Client: The target is a DUF370 domain-containing protein from Eubacteriales: MFLHLGGDIMVNTRDVIAILDVESVLDSRHSRNFISKQEKEGSIIRITDEETRSFVITEKSEGRRKKKNSVRQIKVYYSPISASTLQKRADLLIRSFSHTSSTNKEQNINI

The starting nanobody, numbered sequentially, is: QVQLVESGGGSVQAGGSLRLSCAASGRTSSNAPMAWFRQAPGKERENVAVIVSPIRYTYYAESVKGRFTISRDNAKNTVYLQMNSLKPEDTAVYYCAAAGEGNPLAVDADDFAYWGQGTQVTVSS

Computed backbone of the complex, before any changes:
Amino acid sequence: MFLHLGGDIMVNTRDVIAILDVESVLDSRHSRNFISKQEKEGSIIRITDEETRSFVITEKSEGRRKKKNSVRQIKVYYSPISASTLQKRADLLIRSFSHTSSTNKEQNINI
Amino acid sequence: QVQLVESGGGSVQAGGSLRLSCAASGRTSSNAPMAWFRQAPGKERENVAVIVSPIRYTYYAESVKGRFTISRDNAKNTVYLQMNSLKPEDTAVYYCAAAGEGNPLAVDADDFAYWGQGTQVTVSS
Repeated sequence: MFLHLGGDIMVNTRDVIAILDVESVLDSRHSRNFISKQEKEGSIIRITDEETRSFVITEKSEGRRKKKNSVRQIKVYYSPISASTLQKRADLLIRSFSHTSSTNKEQNINI
Repeated sequence: QVQLVESGGGSVQAGGSLRLSCAASGRTSSNAPMAWFRQAPGKERENVAVIVSPIRYTYYAESVKGRFTISRDNAKNTVYLQMNSLKPEDTAVYYCAAAGEGNPLAVDADDFAYWGQGTQVTVSS
């Protein structure tokens, strides 16, 4: 399942670890330090030239397929969509997927 | 190294307007946050307005919202503070500040590496 972050950018909802409001981040030194570290490491993705309304943080394993030493990749997206809007969309996507998956698993008990 | 020079301060009657300028010289990033702070006698230095350029966000203290506007001219490497509807409680020394490298989301005074010497603003009743 994919969450649209604005512009042409979509992310897998399973990779999303946080959706943060801009004002909440600016009020938190810990959050500012985290995002500043990611910018210094080149892990920032600017979606559009519009004002940023939220930060979307993703984590996924990247590297070779046969991995004992997979590298986890953190990315921070500067999204023009509000955190509350993105959270509502993500919740609806997860709820729909979980409902469908539970129904399939119950019908497919032999697994 | 960055140097900041404020100008445009002075005395004005309540209800009047002033425009402060802050010219930056030296090696500075056009993407670094820049801010105006102020300090009145007997008070702590307070944040007035910040341009957080990396996220295209402008922060204002509640006491100045709707009256003050921060803006930036990247070609001149200059930040402005337009102050309208001035009140006696706006009387202070106004300081320009710029973030150092590695602080793209600077807001608090401790986040800013470079400071001007300040310009006095006095608002009479």

Consultant: All structures and outcomes here are computed, with predicted complexes scored at the interface, and none is measured.

Client: The first trial changes the binder's Asp111 to Glu, in CDR3. What happens?

Consultant: It scores above the start and becomes the baseline. Asp111 forms a salt bridge with the target's helical Arg32. Glu keeps that, and also pairs with and rests against Arg29, probably thanks to its extra carbon. The binder's Asp110 picks up a salt bridge to Arg29 too.

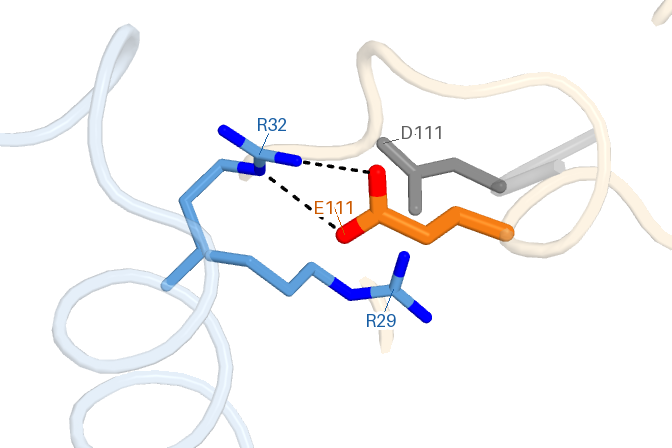
Asp111 to Glu beside Arg29 and Arg32, with the old side chain gray, the new one orange and target residues blue. In every panel, a dashed line is a polar contact in that particular model; the discussion ignores those that don't recur across predictions.

Client: What about Val52 to Tyr in CDR2, with Pro104 to Ile in CDR3?

Consultant: The pair is predicted to bind better, and both enter the baseline. Val52 has no lasting contact, whereas the larger Tyr reaches the target's Leu26. Ile104 lies against the target's Ser36 and Glu39 as Pro does, but adds a backbone hydrogen bond to Ser36, plausibly because proline lacks an amide hydrogen. The binder's Asn31 also gains a hydrogen bond to Glu39. Neither change can be credited alone.

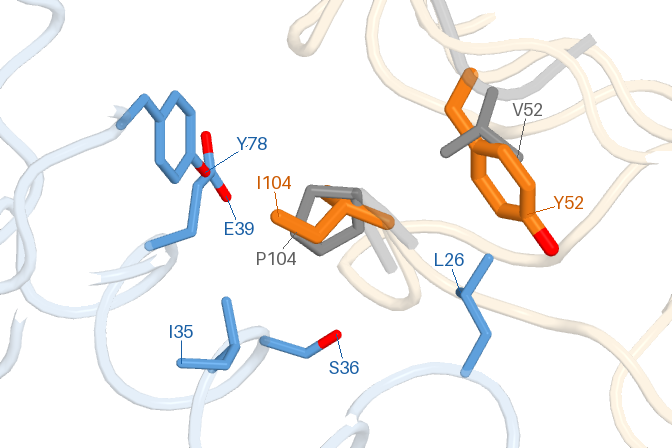
Val52 to Tyr and Pro104 to Ile, with target Leu26, Ser36 and Glu39.

Client: And Tyr52 to Ala with Ile104 to Arg?

Consultant: That scores far below the baseline. Ala loses touch with the target's Leu26, and Arg gives up Ser36 while forming a salt bridge with Glu39. The new charge pair apparently cannot offset the losses.

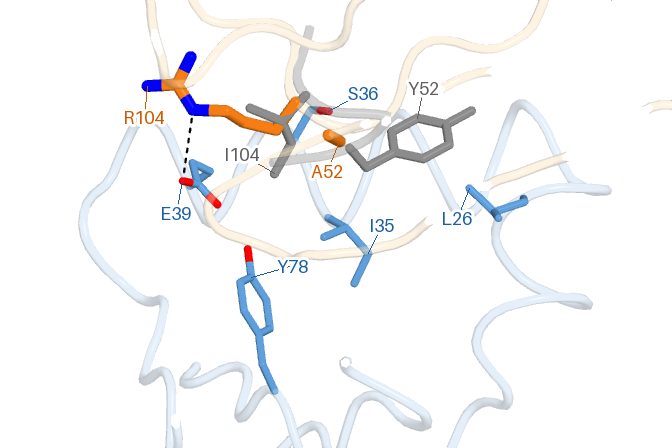
Tyr52 to Ala and Ile104 to Arg, with target Leu26, Ser36 and Glu39.

Client: How does Ile55 to Leu fare, in CDR2?

Consultant: It scores about level, so Ile stays. Both hydrogen-bond through their backbone to the target's loop residue Thr52 and nestle against it and the strand residues Phe55 and Tyr78. This patch seems to accept either hydrophobic shape.

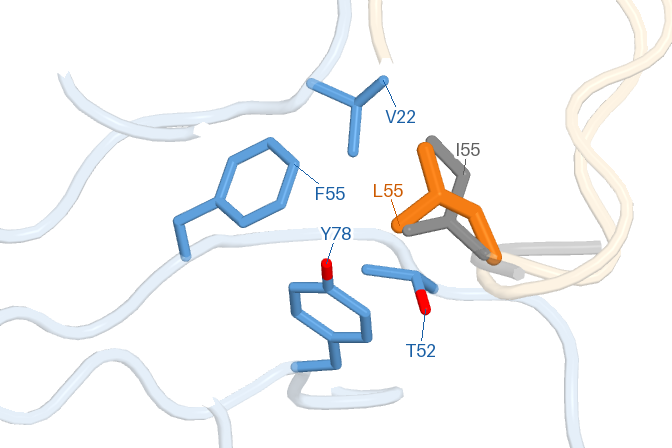
Ile55 to Leu, with target Thr52, Phe55 and Tyr78.

Client: Suppose Tyr57 goes to Leu in CDR2, and Leu105 to Tyr in CDR3?

Consultant: Predicted binding is much worse. Leu57 retains the target's Val22 and Leu26 but loses Glu51 and the hydrogen bond to Glu23. Tyr105 keeps Leu's contacts with the target's Leu26, Arg32 and Ile35, adding Ser36 and a hydrogen bond to Tyr78. Meanwhile the binder's Ile55 loses packing, so crowding is possible, though either change could be responsible.

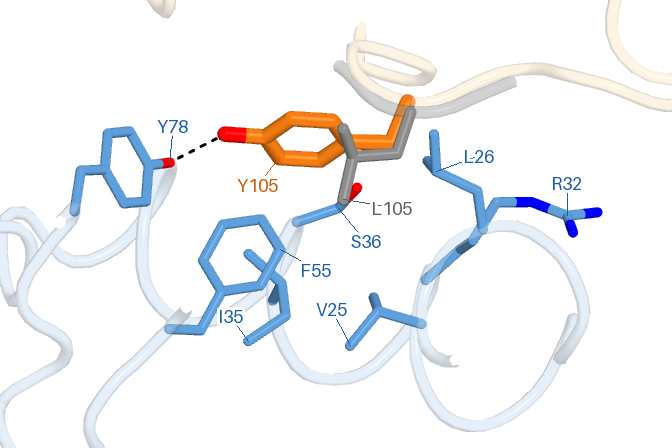
Leu105 to Tyr, with target Leu26, Arg32, Ile35, Ser36 and Tyr78.

Client: What of Asn103 to Thr with Leu105 to Asp, both in CDR3?

Consultant: The design falls far below the baseline, and no reliable binding arrangement emerges. Asn103 only grazes the target's Ser36, while Leu105 sits against hydrophobic Leu26 and Ile35. A charge there is the likelier culprit, but that is inference.

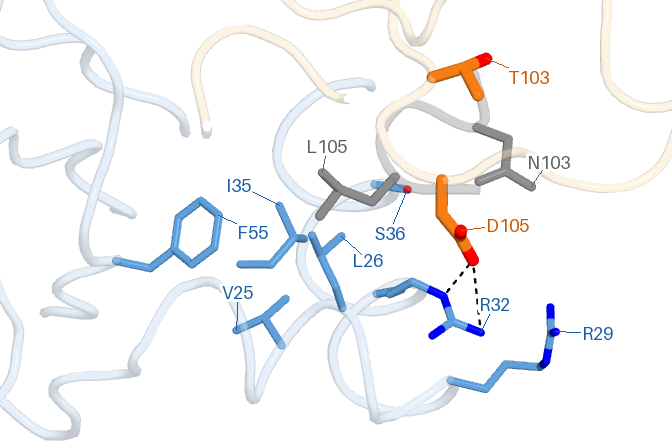
Asn103 to Thr and Leu105 to Asp, with target Leu26, Ile35 and Ser36.

Client: And Tyr57 to Ser with Glu111 to Trp?

Consultant: This is predicted to bind far worse, with a placement too uncertain to read new contacts from. The changes remove both the ring covering the target's Val22 and Leu26 and an acid facing Arg32, and either could matter.

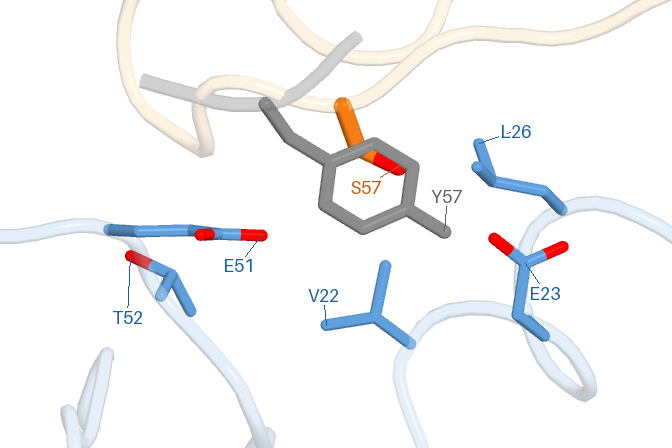
Tyr57 to Ser, with target Val22, Glu23, Leu26 and Glu51.

Client: What does Ile104 to Gln do alone?

Consultant: It scores below the baseline. Gln hydrogen-bonds to the target's Glu39, but the packing and backbone bond at Ser36 disappear, as does the bond from the binder's Asn31 to Glu39. As with Arg, a long polar side chain seems a poor exchange for Ile.

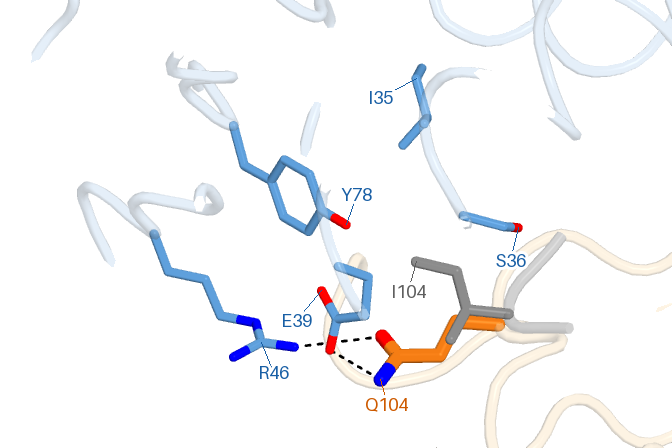
Ile104 to Gln, with target Ser36 and Glu39.

Client: What if Glu111 goes back to Asp?

Consultant: The prediction is for worse binding. Asp manages salt bridges to both target arginines here, Arg29 and Arg32, yet no longer lies against Arg29. That suggests Glu's advantage comes from length and packing, since the charge is identical.

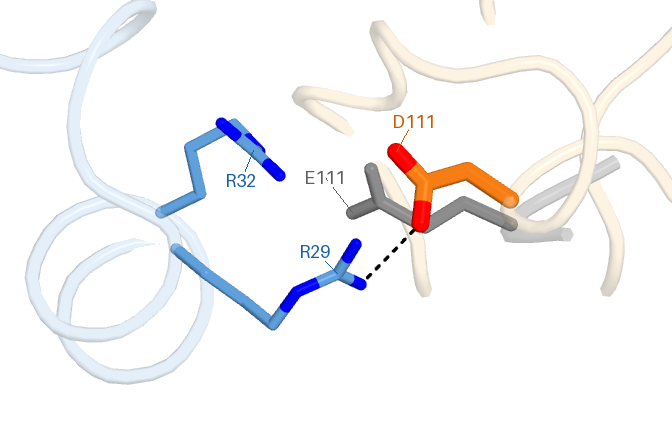
Glu111 to Asp, with target Arg29 and Arg32.

Client: How about Tyr52 to His?

Consultant: His scores below Tyr. It still touches the target's Leu26, so the direct contact explains little. The binder does lose the hydrogen bonds from Asn31 to Glu39 and from Ile104 to Ser36; perhaps the smaller ring supports neighboring loops less well.

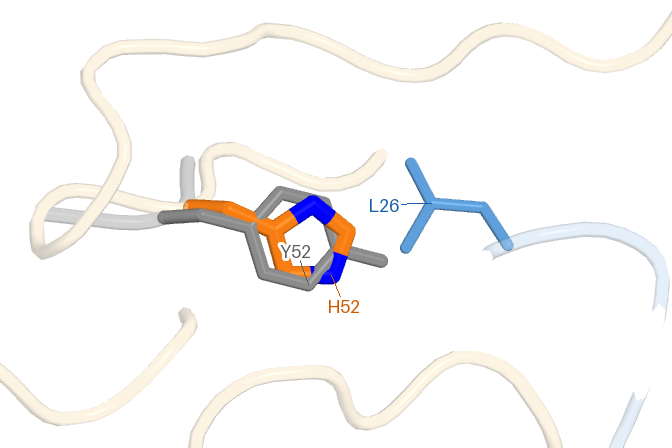
Tyr52 to His, with target Leu26.

Client: And Pro54 to Glu, in CDR2?

Consultant: It is predicted to bind better and joins the baseline. Pro merely brushes the target's strand residues Arg46 and Tyr78. Glu forms a salt bridge with the first and both hydrogen-bonds to and leans on the second. These gains apparently outweigh its nearness to the target's like-charged Glu39.

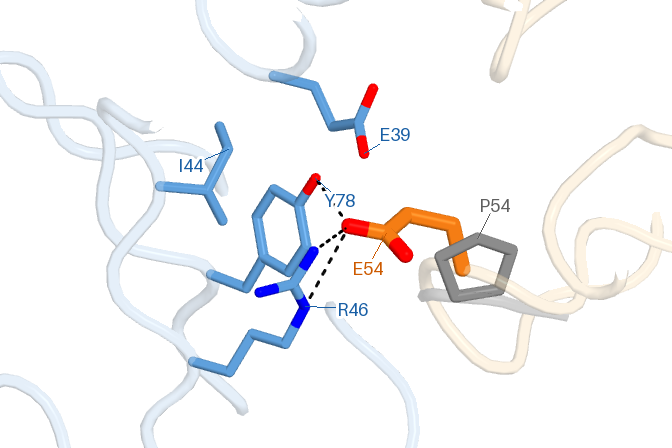
Pro54 to Glu, with target Glu39, Arg46 and Tyr78.

Client: Where does Leu105 to Gln land?

Consultant: It scores far below the new baseline. Gln keeps the packing and backbone hydrogen bond at the target's Arg32 but loses Leu26 and Ile35. With similar bulk and a polar tip, it points to a need for hydrophobic character here.

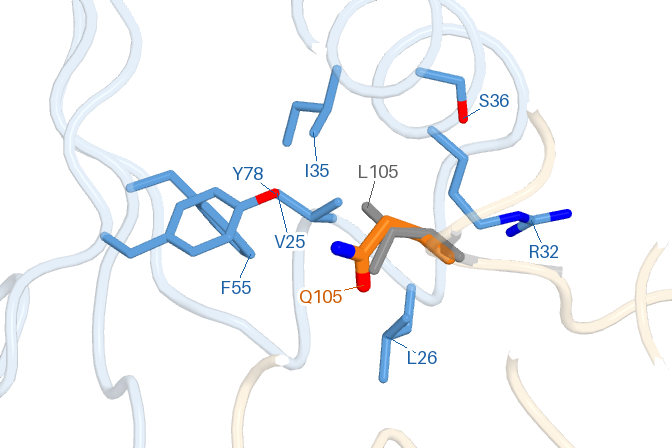
Leu105 to Gln, with target Leu26, Arg32 and Ile35.

Client: What happens with Tyr57 to Thr?

Consultant: Binding is predicted to be worse. Thr touches and hydrogen-bonds to the target's Glu51, but seems too short to reach Val22, Glu23 and Leu26 on the helix. The binder's Glu54 also lets go of Tyr78.

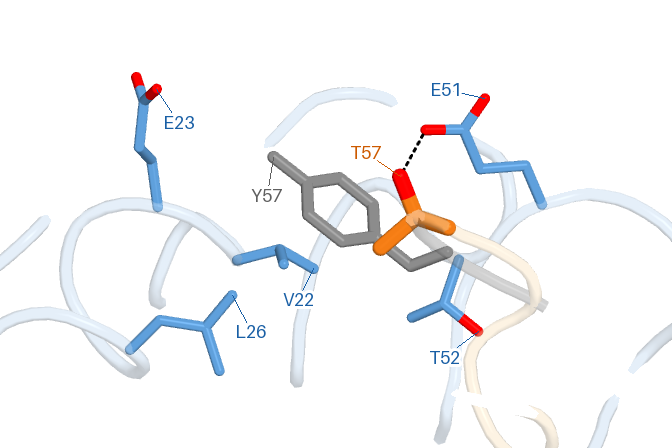
Tyr57 to Thr, with target Val22, Glu23, Leu26 and Glu51.

Client: And Tyr57 to Gln together with Leu105 to Met?

Consultant: Together they score below the baseline. Met keeps Leu's contacts and extends to the target's Val25 and Phe55. Gln touches the target's Glu51 and bonds to the backbone of Thr52, but abandons the helix. That loss may explain the drop, leaving Met's own effect unknown.

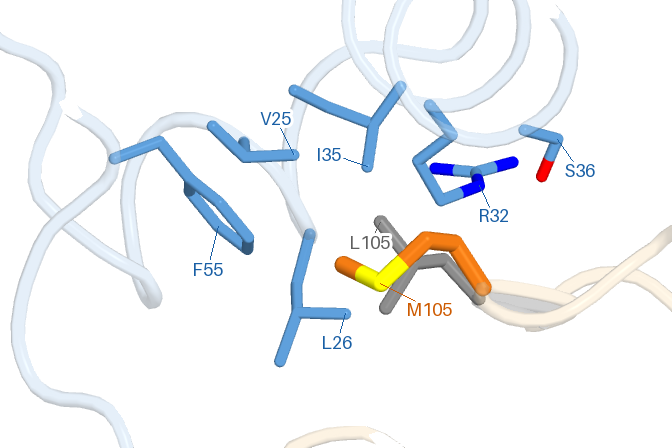
Leu105 to Met, with target Val25, Leu26, Ile35 and Phe55.

Client: What about Ile55 to Ser?

Consultant: A large drop in predicted binding follows. Ser keeps a backbone-to-backbone bond with the target's Thr52 but no longer meets Phe55 or Tyr78. Since Leu is tolerated, nonpolar bulk against those rings is probably what counts.

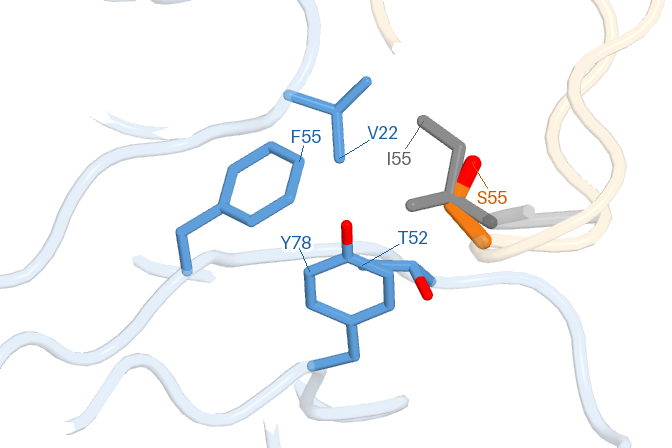
Ile55 to Ser, with target Thr52, Phe55 and Tyr78.

Client: And Glu54 to Asn with Ile55 to Ala?

Consultant: The pair scores far below the baseline, and the binder shifts on the target. Asn loses the target's Arg46 and Tyr78 and only skims Glu51, while Ala holds no stable contact. Removing two neighboring anchors probably frees CDR2 to slide.

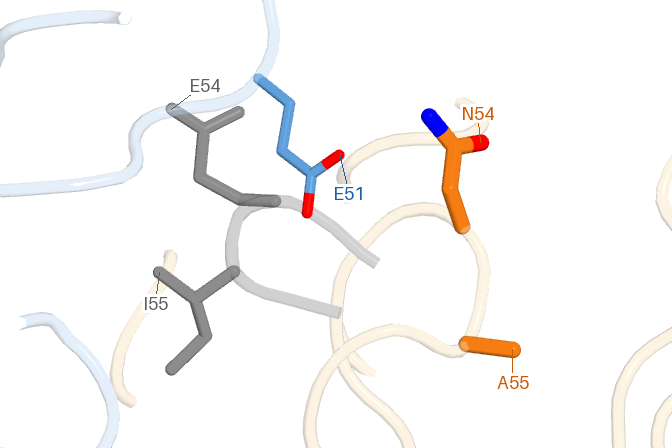
Glu54 to Asn and Ile55 to Ala near target Glu51, with the old binder overlaid on the new pose.

Client: How do Tyr52 to Glu and Ile55 to Thr do?

Consultant: They are predicted to bind much worse. Glu52 hardly reaches the target's Leu26, an unsuitable partner for a charge. Thr55 keeps Ile's contacts, though it is smaller and more polar, and the binder's Glu54 loses Tyr78. The two effects cannot be separated.

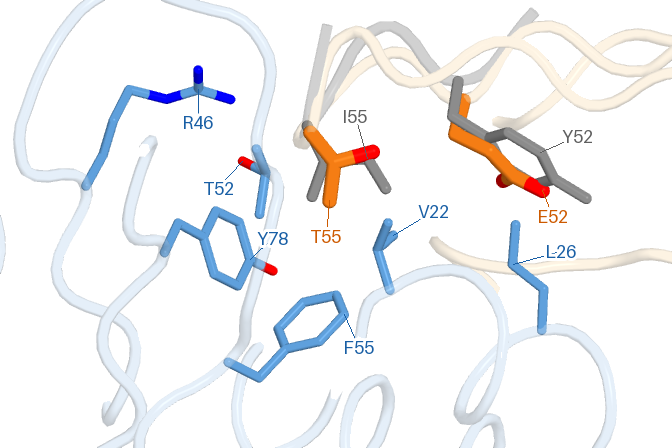
Tyr52 to Glu and Ile55 to Thr, with target Leu26, Thr52, Phe55 and Tyr78.

Client: Which design is best overall?

Consultant: The one carrying Val52 to Tyr, Pro54 to Glu, Pro104 to Ile and Asp111 to Glu. It scores far above the start, with a confidently predicted interface: QVQLVESGGGSVQAGGSLRLSCAASGRTSSNAPMAWFRQAPGKERENVAVIYSEIRYTYYAESVKGRFTISRDNAKNTVYLQMNSLKPEDTAVYYCAAAGEGNILAVDADEFAYWGQGTQVTVSS

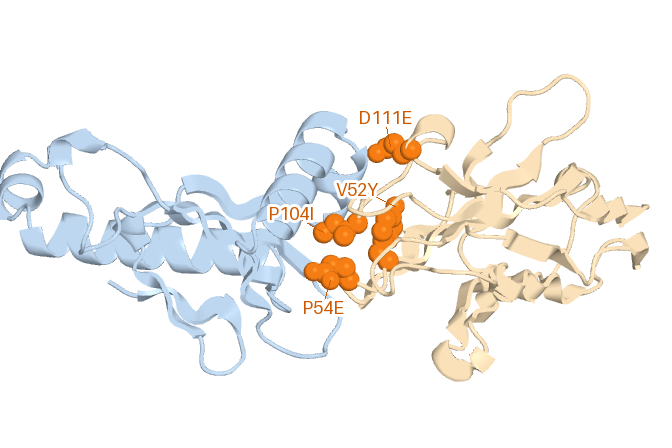
The final complex, with the target pale blue, the binder pale orange and side chains that differ from the start as orange spheres.

Client: So what does this target want from a binder?

Consultant: The predictions favor a hydrophobic center supplied by CDR2 and CDR3. That means binder Ile or Leu at 55 against the target's Phe55 and Tyr78, Leu105 against Leu26 and Ile35, Tyr52 on Leu26, and Tyr57 spanning Val22, Glu23 and Leu26. Ile104 suits the helix at Ser36.

Around that center they favor acids facing the target's arginines: binder Glu54 at Arg46, and Glu111, alongside Asp108 and Asp110, at the Arg29 and Arg32 patch. They disfavor small polar residues at binder position 55, polar ones at 104 and 105, replacing either tyrosine, and shortening Glu111. A new hydrogen bond or salt bridge tends not to pay when it costs existing packing.